# A helical minibinder against a DUF2267 domain-containing protein

The surface that the binder covers on its target, a DUF2267 domain-containing protein, is mostly helical, with nonpolar side chains lying among polar and basic ones. The binder is a three-helix protein of 72 residues.

Target sequence: MDELIERLADKAGLDKSVAGKTIGIILAFLRNEGPQQPVQALIDSIPGAEAAIEAAGSSRSGLSRLIGGSGVMAMGTKLLGLGLSISDIKTIARELFKVGRDKIGAEQMAAIVDGTPGLRQFT

Starting binder sequence: MLRTLAKRLDEALDEADSELNKPKGDIDFDDASFILFIAKGVSAEASAQSSSKEVKRLTKKYIRVFKLYLSR

In silico complex, binder last:
């Protein structure tokens, strides 16, 4: 987790705290919306990921329920609220998926990207 | 929080608009649709928090860019 946080913070120009929250928000989204088996394999491959997901999932905006949007809309709203640009979100997603391909292989990572609504561009 | 969301929504819509104004063969439609999915959620959240002129302007801007996307 710390190595991943530093990697993403450097790549996207973010504070480590913001990068850590971002990773947790993305992984929580994948757990909720992505294919269960390969997403769990990705989470298991990253030490500390479960704690980050729990931290991200403990905070809920009541208004997020009202928009009725997909998980990608809720994820994007949270990340923009942290101050990330769309470019930052795309940079972080690409880097996280690159790490995922290294850790769990391209086949499982492709299953995550293909099986998660809104992530098609990252194949 | 709302001011940050409104700023980022405006920037996101500019990015999608710029992409959609490229020559048709150069447009990354998956990227534009990703931006618009996020912008839809942010626009809904901002509208739920405020009915200010700025939020209304951004909602109209989202609709205009989304219509552009559908027309390409």
């Amino acid at each position: 987790m710390d190595e991943l946080i530093e990697r993403l913070a450097d790549k996207a120009g973010l504070d480590k705290s913001v990068a850590g929250k971002t990773i947790g928000i993305i992984l929580a989204f994948l757990r909720n919306e992505g294919p269960q088996q390969p997403v769990q394999a990705l989470i298991d491959s990253i030490p500390g990921a479960e704690a980050a997901i729990e931290a991200a999932g403990s905070s809920r905006s009541g208004l997020s329920r009202l928009i009725g949007g997909s998980g990608v809309m809720a994820m994007g709203t949270k990340l923009l609220g942290l101050g990330l640009s769309i470019s930052d979100i795309k940079t972080i997603a690409r880097e996280l998926f690159k790490v995922g391909r290294d850790k769990i292989g391209a086949e499982q990572m492709a299953a995550i990207v293909d099986g998660t609504p809104g992530l098609r561009q990252f194949t | 929080m709302l001011r940050t969301l409104a700023k980022r929504l405006d920037e996101a819509l500019d990015e999608a608009d710029s992409e959609l104004n490229k020559p048709k063969g150069d447009i990354d439609f998956d990227d534009a649709s990703f931006i618009l999915f996020i912008a839809k959620g942010v626009s809904a959240e901002a509208s739920a928090q405020s009915s200010s002129k700025e939020v209304k302007r951004l909602t109209k801007k989202y609709i205009r860019v989304f219509k552009l996307y559908l027309s390409r």

The binder's first helix lies against target T77, L80 and the stretch from G83 to I86. Its second helix runs from target K90, Q121 and F122, across L80 and T77, to L63. All structures and binding effects described here are computed by a predictive model, and none is measured. Each variant carries one edit to the best design so far and is compared with that design.

## I35W

Binder I35, in the second helix, rests against target I86. In the prediction, I35W renders the binder less sticky toward the target. The model cannot place this variant with confidence, so its contacts are unknown. The indole ring may be too bulky for a site that accommodates isoleucine, and I35 stays.

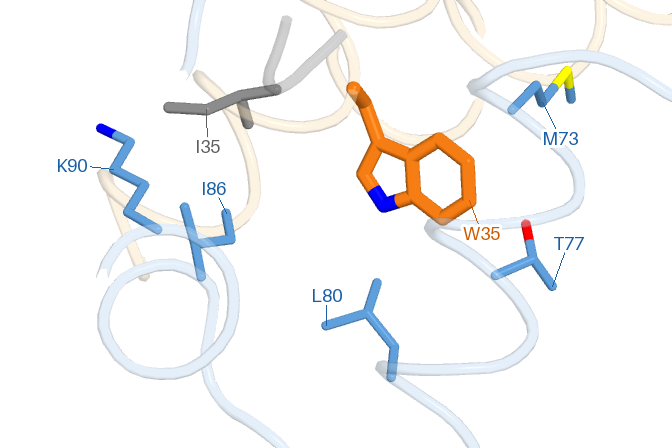
I35W, with the old side chain in gray, the new one in orange, and target M73, T77, L80, I86 and K90 in blue. Only one of the repeated predictions is pictured each time, with dashes for its possible hydrogen bonds; the description keeps to bonds found in a majority of the models.

## R8L

Binder R8, in the first helix, lies along target L80, L84 and S85 and hydrogen-bonds to the backbone of G83. The computed effect of R8L on binding is detrimental. No reliable bound arrangement emerges, but a leucine side chain cannot donate a hydrogen bond, which plausibly contributes to the loss. R8 is retained.

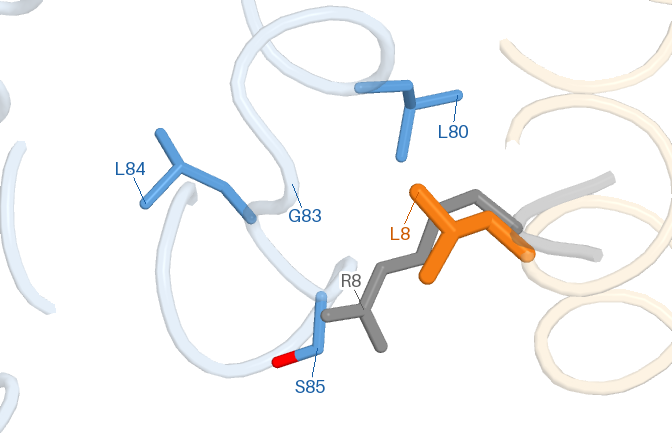
R8L beside target L80, G83, L84 and S85.

## E45Y

Binder E45, in the second helix, touches target L63 and T77. It would seem that E45Y leaves predicted affinity where it was. Tyrosine meets the same partners. Elsewhere, binder F37 gains target M73, while binder A12, D30 and F34 lose target I86, Q121 and I89, respectively. These shifts may offset one another, and the edit is set aside.

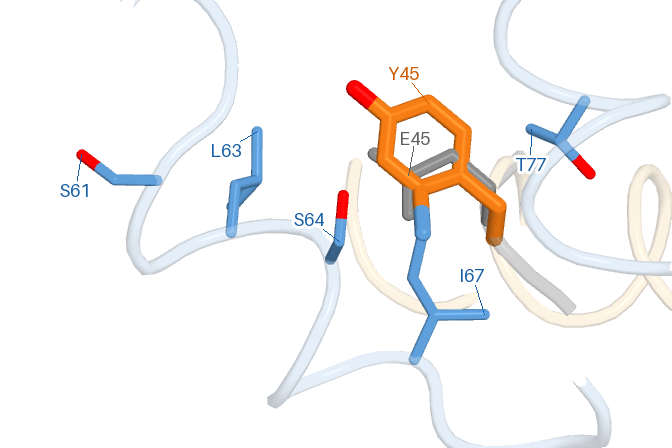
E45Y with target L63, S64, I67 and T77.

## V42A

Binder V42, in the second helix, presses against target T77 and L80. Per the model, V42A probably boosts affinity for the target. The valine's packing gives way to a hydrogen bond between the binder backbone at A42 and target T77, although binder D30 parts from target Q121 and binder F34 from target I89. A likely reading is that the smaller side chain lets the helix approach the threonine more closely. V42A is carried forward.

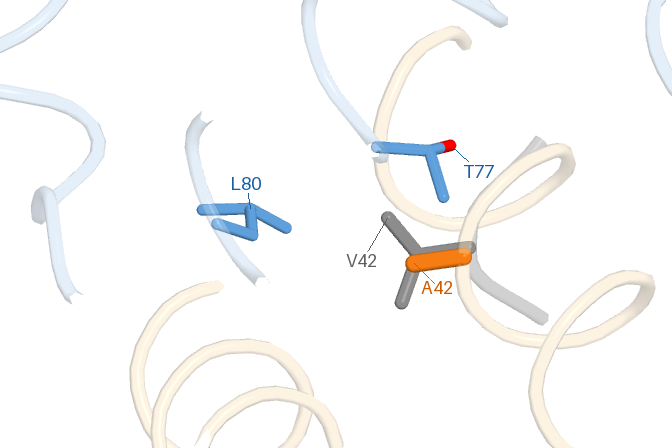
V42A opposite target T77 and L80.

## A44E

Binder A44, also in the second helix, has no lasting contact with the target. Modeling suggests that, upon A44E, the binder retains about the same affinity. The glutamate only grazes target M73, apparently too lightly to matter, and the edit is not kept.

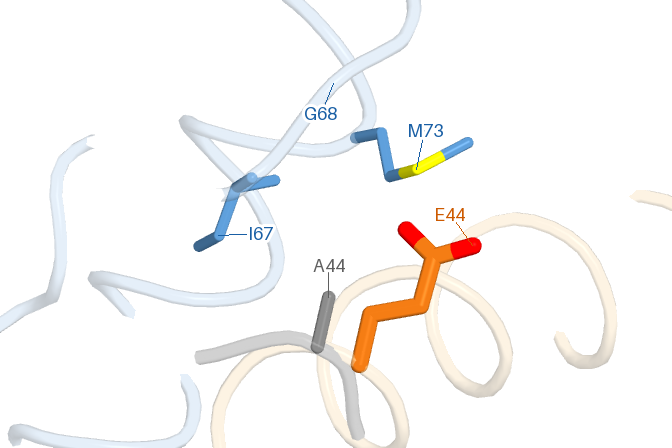
A44E with target I67, G68 and M73.

## E15I

Binder E15, in the first helix, just brushes target I86. As modeled, E15I renders the binder no more or less sticky toward the target. Isoleucine finds no steady partner, so its nonpolar surface probably goes unused. E15 stays.

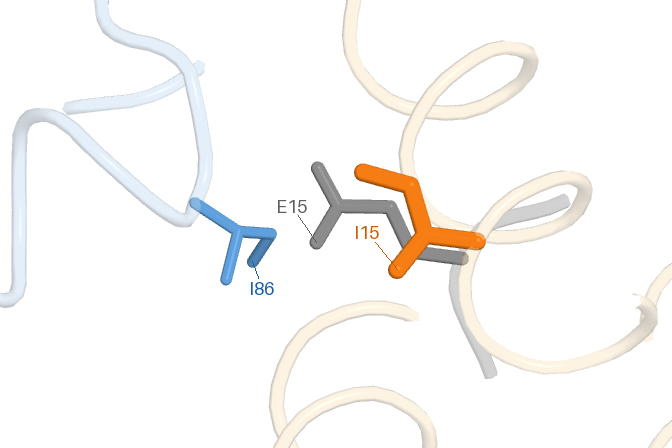
E15I with target I86.

## L68K

Binder L68 belongs to the third helix and makes no persistent contact with the target. The predicted effect of L68K on binding is favorable. Lysine makes none either, so the contacts do not explain the gain. An indirect effect on the binder's own fold or surface charge is possible. L68K is kept, making V42A+L68K the best design so far.

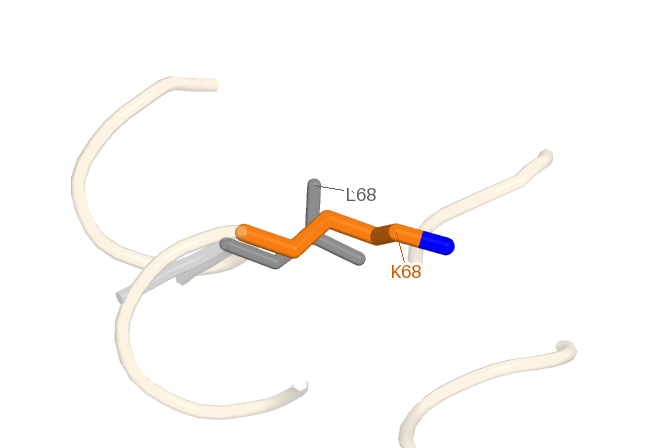
L68K, with no target residue near enough to be drawn.

## F34Y

Binder F34, in the second helix, nestles against target K90, Q121 and F122. It would seem that F34Y leaves modeled affinity lower. Tyrosine keeps target Q121 and reaches G118, hydrogen-bonding to its backbone, but loses K90 and F122. Binder F37 also slips off target S70. The hydroxyl may draw the ring out of its seat, trading away packing that the new bond cannot repay. F34 is retained.

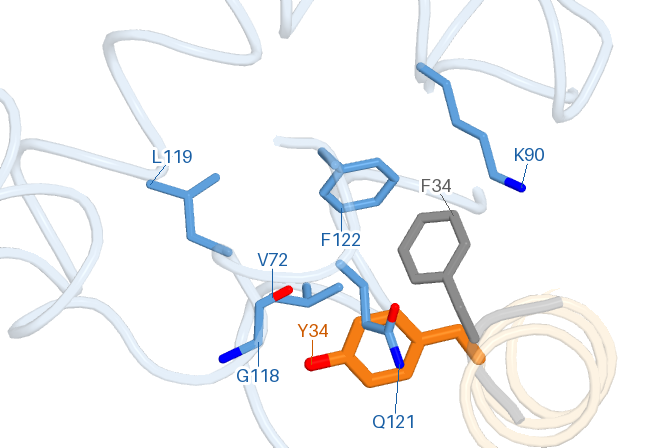
F34Y among target V72, K90, G118, Q121 and F122.

## F37D

In the best design so far, binder F37, in the second helix, covers target S70, V72 and M73. Per the model, F37D probably boosts affinity, and by a wide margin. Aspartate scarcely reaches target V72 and M73. Two turns away, however, binder D30 now lies against target R120 and Q121 and forms a salt bridge with R120.

Removing the ring may let this end of the helix settle toward the arginine, and added negative charge may suit a region bearing target K90 and R120. An edit can thus matter through contacts made by another residue. The best design so far becomes F37D+V42A+L68K.

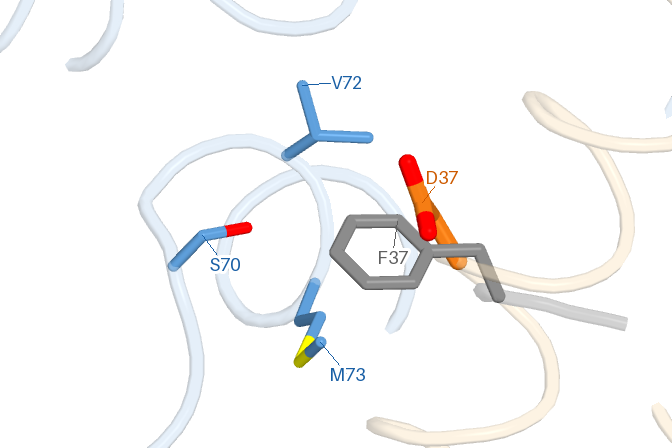
F37D with target S70, V72 and M73.

## A12F

Binder A12, in the first helix, sets its methyl group against target I86. Modeling suggests that, upon A12F, the binder loses a great deal of affinity. The ring touches target L80, S85, I86 and I89, and binder F34 gains target I86. Yet binder L5 loses target T77 and G81, and binder F34 loses target K90. The ring probably acts as a wedge, making local contacts at the expense of the wider fit. A12 stays.

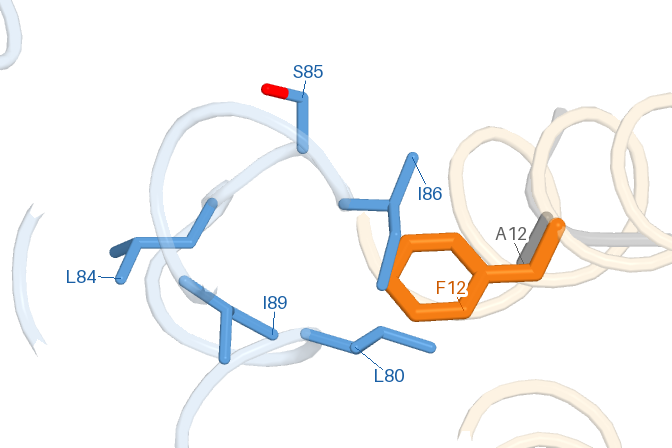
A12F with target L80, L84, S85, I86 and I89.

## K40M

Binder K40, in the second helix, leans on target M73. In the prediction, K40M renders the binder neither more nor less sticky. Methionine keeps that contact, while binder L5 loses target T77. The contact at position 40 probably depends on a flexible nonpolar chain, which both residues supply, more than on charge. The edit is not adopted.

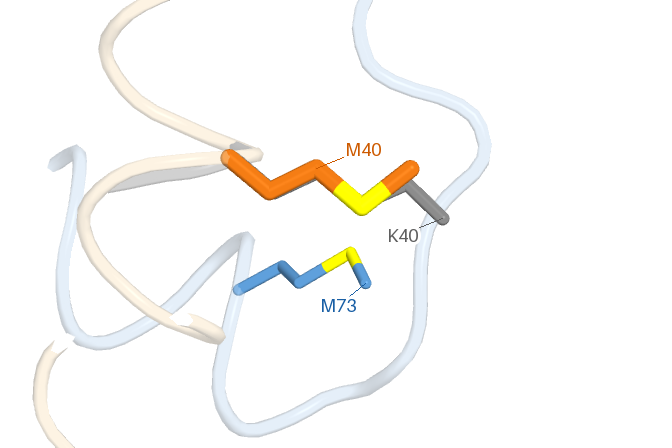
K40M beside target M73.

## E45Y on F37D+V42A+L68K

In this background, binder E45 of the second helix contacts target S64, I67 and T77. The computed effect of E45Y on binding is neutral. Tyrosine spreads over target L63, L66, I67 and T77, and binder E15 gains a salt bridge with target K90. As in the starting design, the ring seems to offer an alternative fit of similar worth. E45 remains.

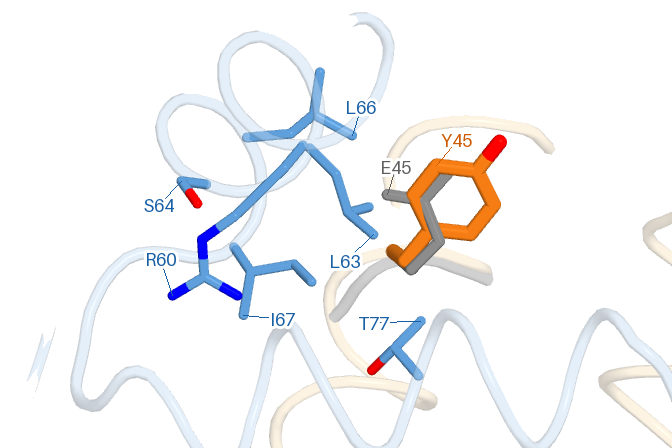
E45Y with target L63, S64, L66, I67 and T77.

## F34M

The ring of binder F34 is now surrounded by target V72, I89, K90, Q121 and F122. It would seem that F34M leaves predicted affinity far lower. Methionine holds only target Q121 and F122. Binder D30 loses target R120, salt bridge included, and binder L5 loses target T77. Taken with F34Y, this suggests that the site prefers a side chain that is both broad and wholly nonpolar. F34 is kept.

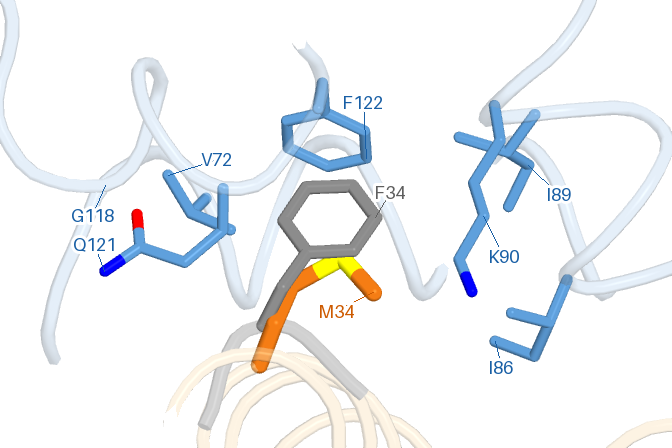
F34M among target V72, I89, K90, Q121 and F122.

## R8K

Binder R8 now runs along target L80, G83, L84 and S85, still hydrogen-bonded to the G83 backbone. Per the model, R8K probably does not alter affinity. Lysine preserves the bond and the packing, apart from target S85. Set beside R8L, this points to a preference for a long, positively charged hydrogen-bond donor. With no predicted gain, R8 stays.

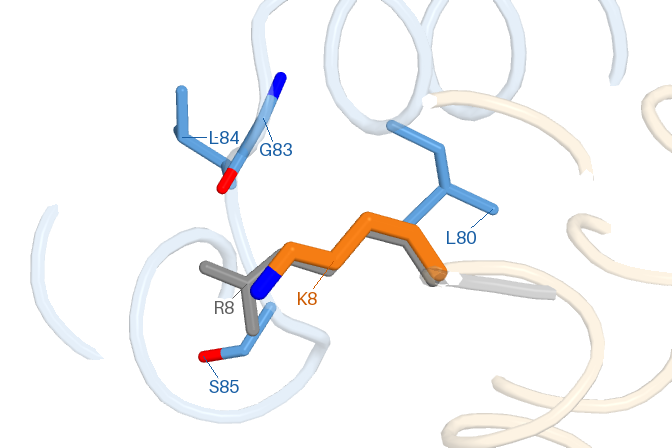
R8K beside target L80, G83, L84 and S85.

## E15L

Binder E15, in the first helix, now rests on target I86. Modeling suggests that, upon E15L, the binder retains its affinity. Leucine also meets target I86, while binder L5 loses target T77 and binder F34 loses target K90. As with E15I, a nonpolar side chain seems to add little at this position, and the edit is left out.

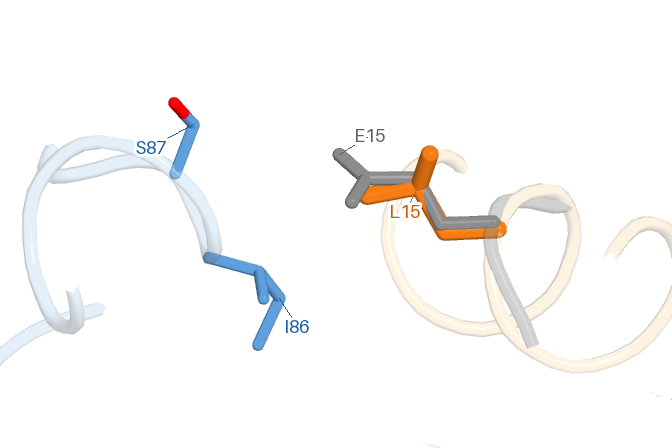
E15L with target I86 and S87.

## A12Y

Binder A12, in the first helix, still touches target I86. As modeled, A12Y renders the binder much less sticky toward the target. Tyrosine contacts target L80, S85, I86 and I89 and hydrogen-bonds to the backbone of L84, S85 and I86. The surrounding changes match those of A12F: binder L5 loses target T77 and G81, and binder F34 exchanges target K90 for I86. Bulk is the likely common cause, and the added hydrogen bonds apparently cannot offset it. A12 is retained.

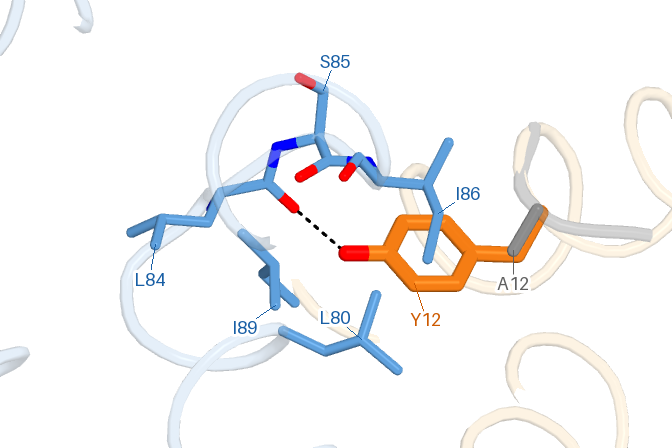
A12Y with target L80, L84, S85, I86 and I89.

## T4I

Binder T4, early in the first helix, skims target L80, G81, L82 and G83. The predicted effect of T4I on binding is neutral. Isoleucine touches the same residues just as lightly, and binder L5 loses target T77. The position is probably too peripheral to bury much extra nonpolar surface, and T4 stays.

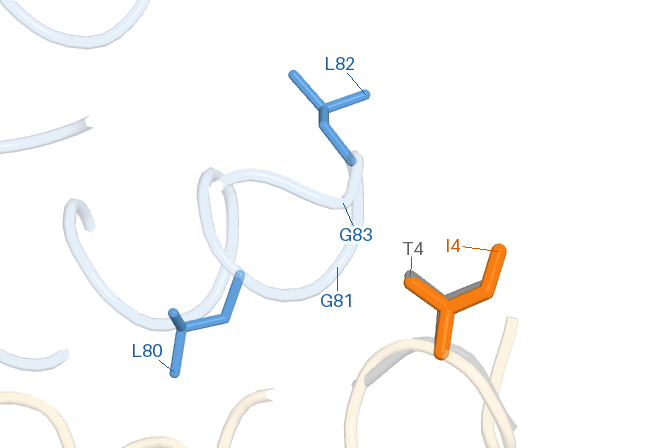
T4I with target L80, G81, L82 and G83.

## F37D+V42A+L68K

The best design of the series is F37D+V42A+L68K. It is predicted to bind far better than the starting design, and its interface is modeled with confidence.

Final binder sequence: MLRTLAKRLDEALDEADSELNKPKGDIDFDDASFILDIAKGASAEASAQSSSKEVKRLTKKYIRVFKKYLSR

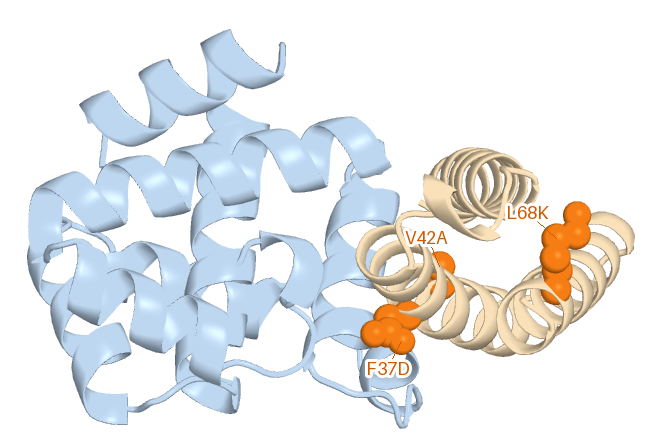
The whole final complex, with the target in pale blue, the binder in pale orange, and the side chains of F37D+V42A+L68K as orange spheres.

## What this target wants from a binder

The predictions favor a nonpolar core supplied by the first two helices. Binder F34 sits among target V72, I89, K90, Q121 and F122, where phenylalanine is preferred to tyrosine or methionine. Binder L5, A12, I35 and I38 together cover target L80 and I86, although L5 and I38 are not tested by any edit.

Polar contacts flank this core. The model favors arginine or lysine at binder position 8, where either can bond to the backbone of target G83. Binder D30 and D31, also untested, form modeled salt bridges with target R120 and K90, respectively.

Where the helices meet, the predictions often favor smaller side chains: alanine at binder position 12, aspartate over phenylalanine at 37, and alanine over valine at 42, where the backbone of binder G41 and A42 bonds to target T77. Lysine is favored at binder position 68 for reasons the interface does not reveal, while positions 4, 15, 40, 44 and 45 tolerate the edits tried without benefit.

The predictions argue against aromatic rings at binder position 12, tryptophan at 35, leucine at 8, and either replacement tried for F34. On this surface they favor side chains that let both helices lie well against the target, even over those that make more contacts of their own.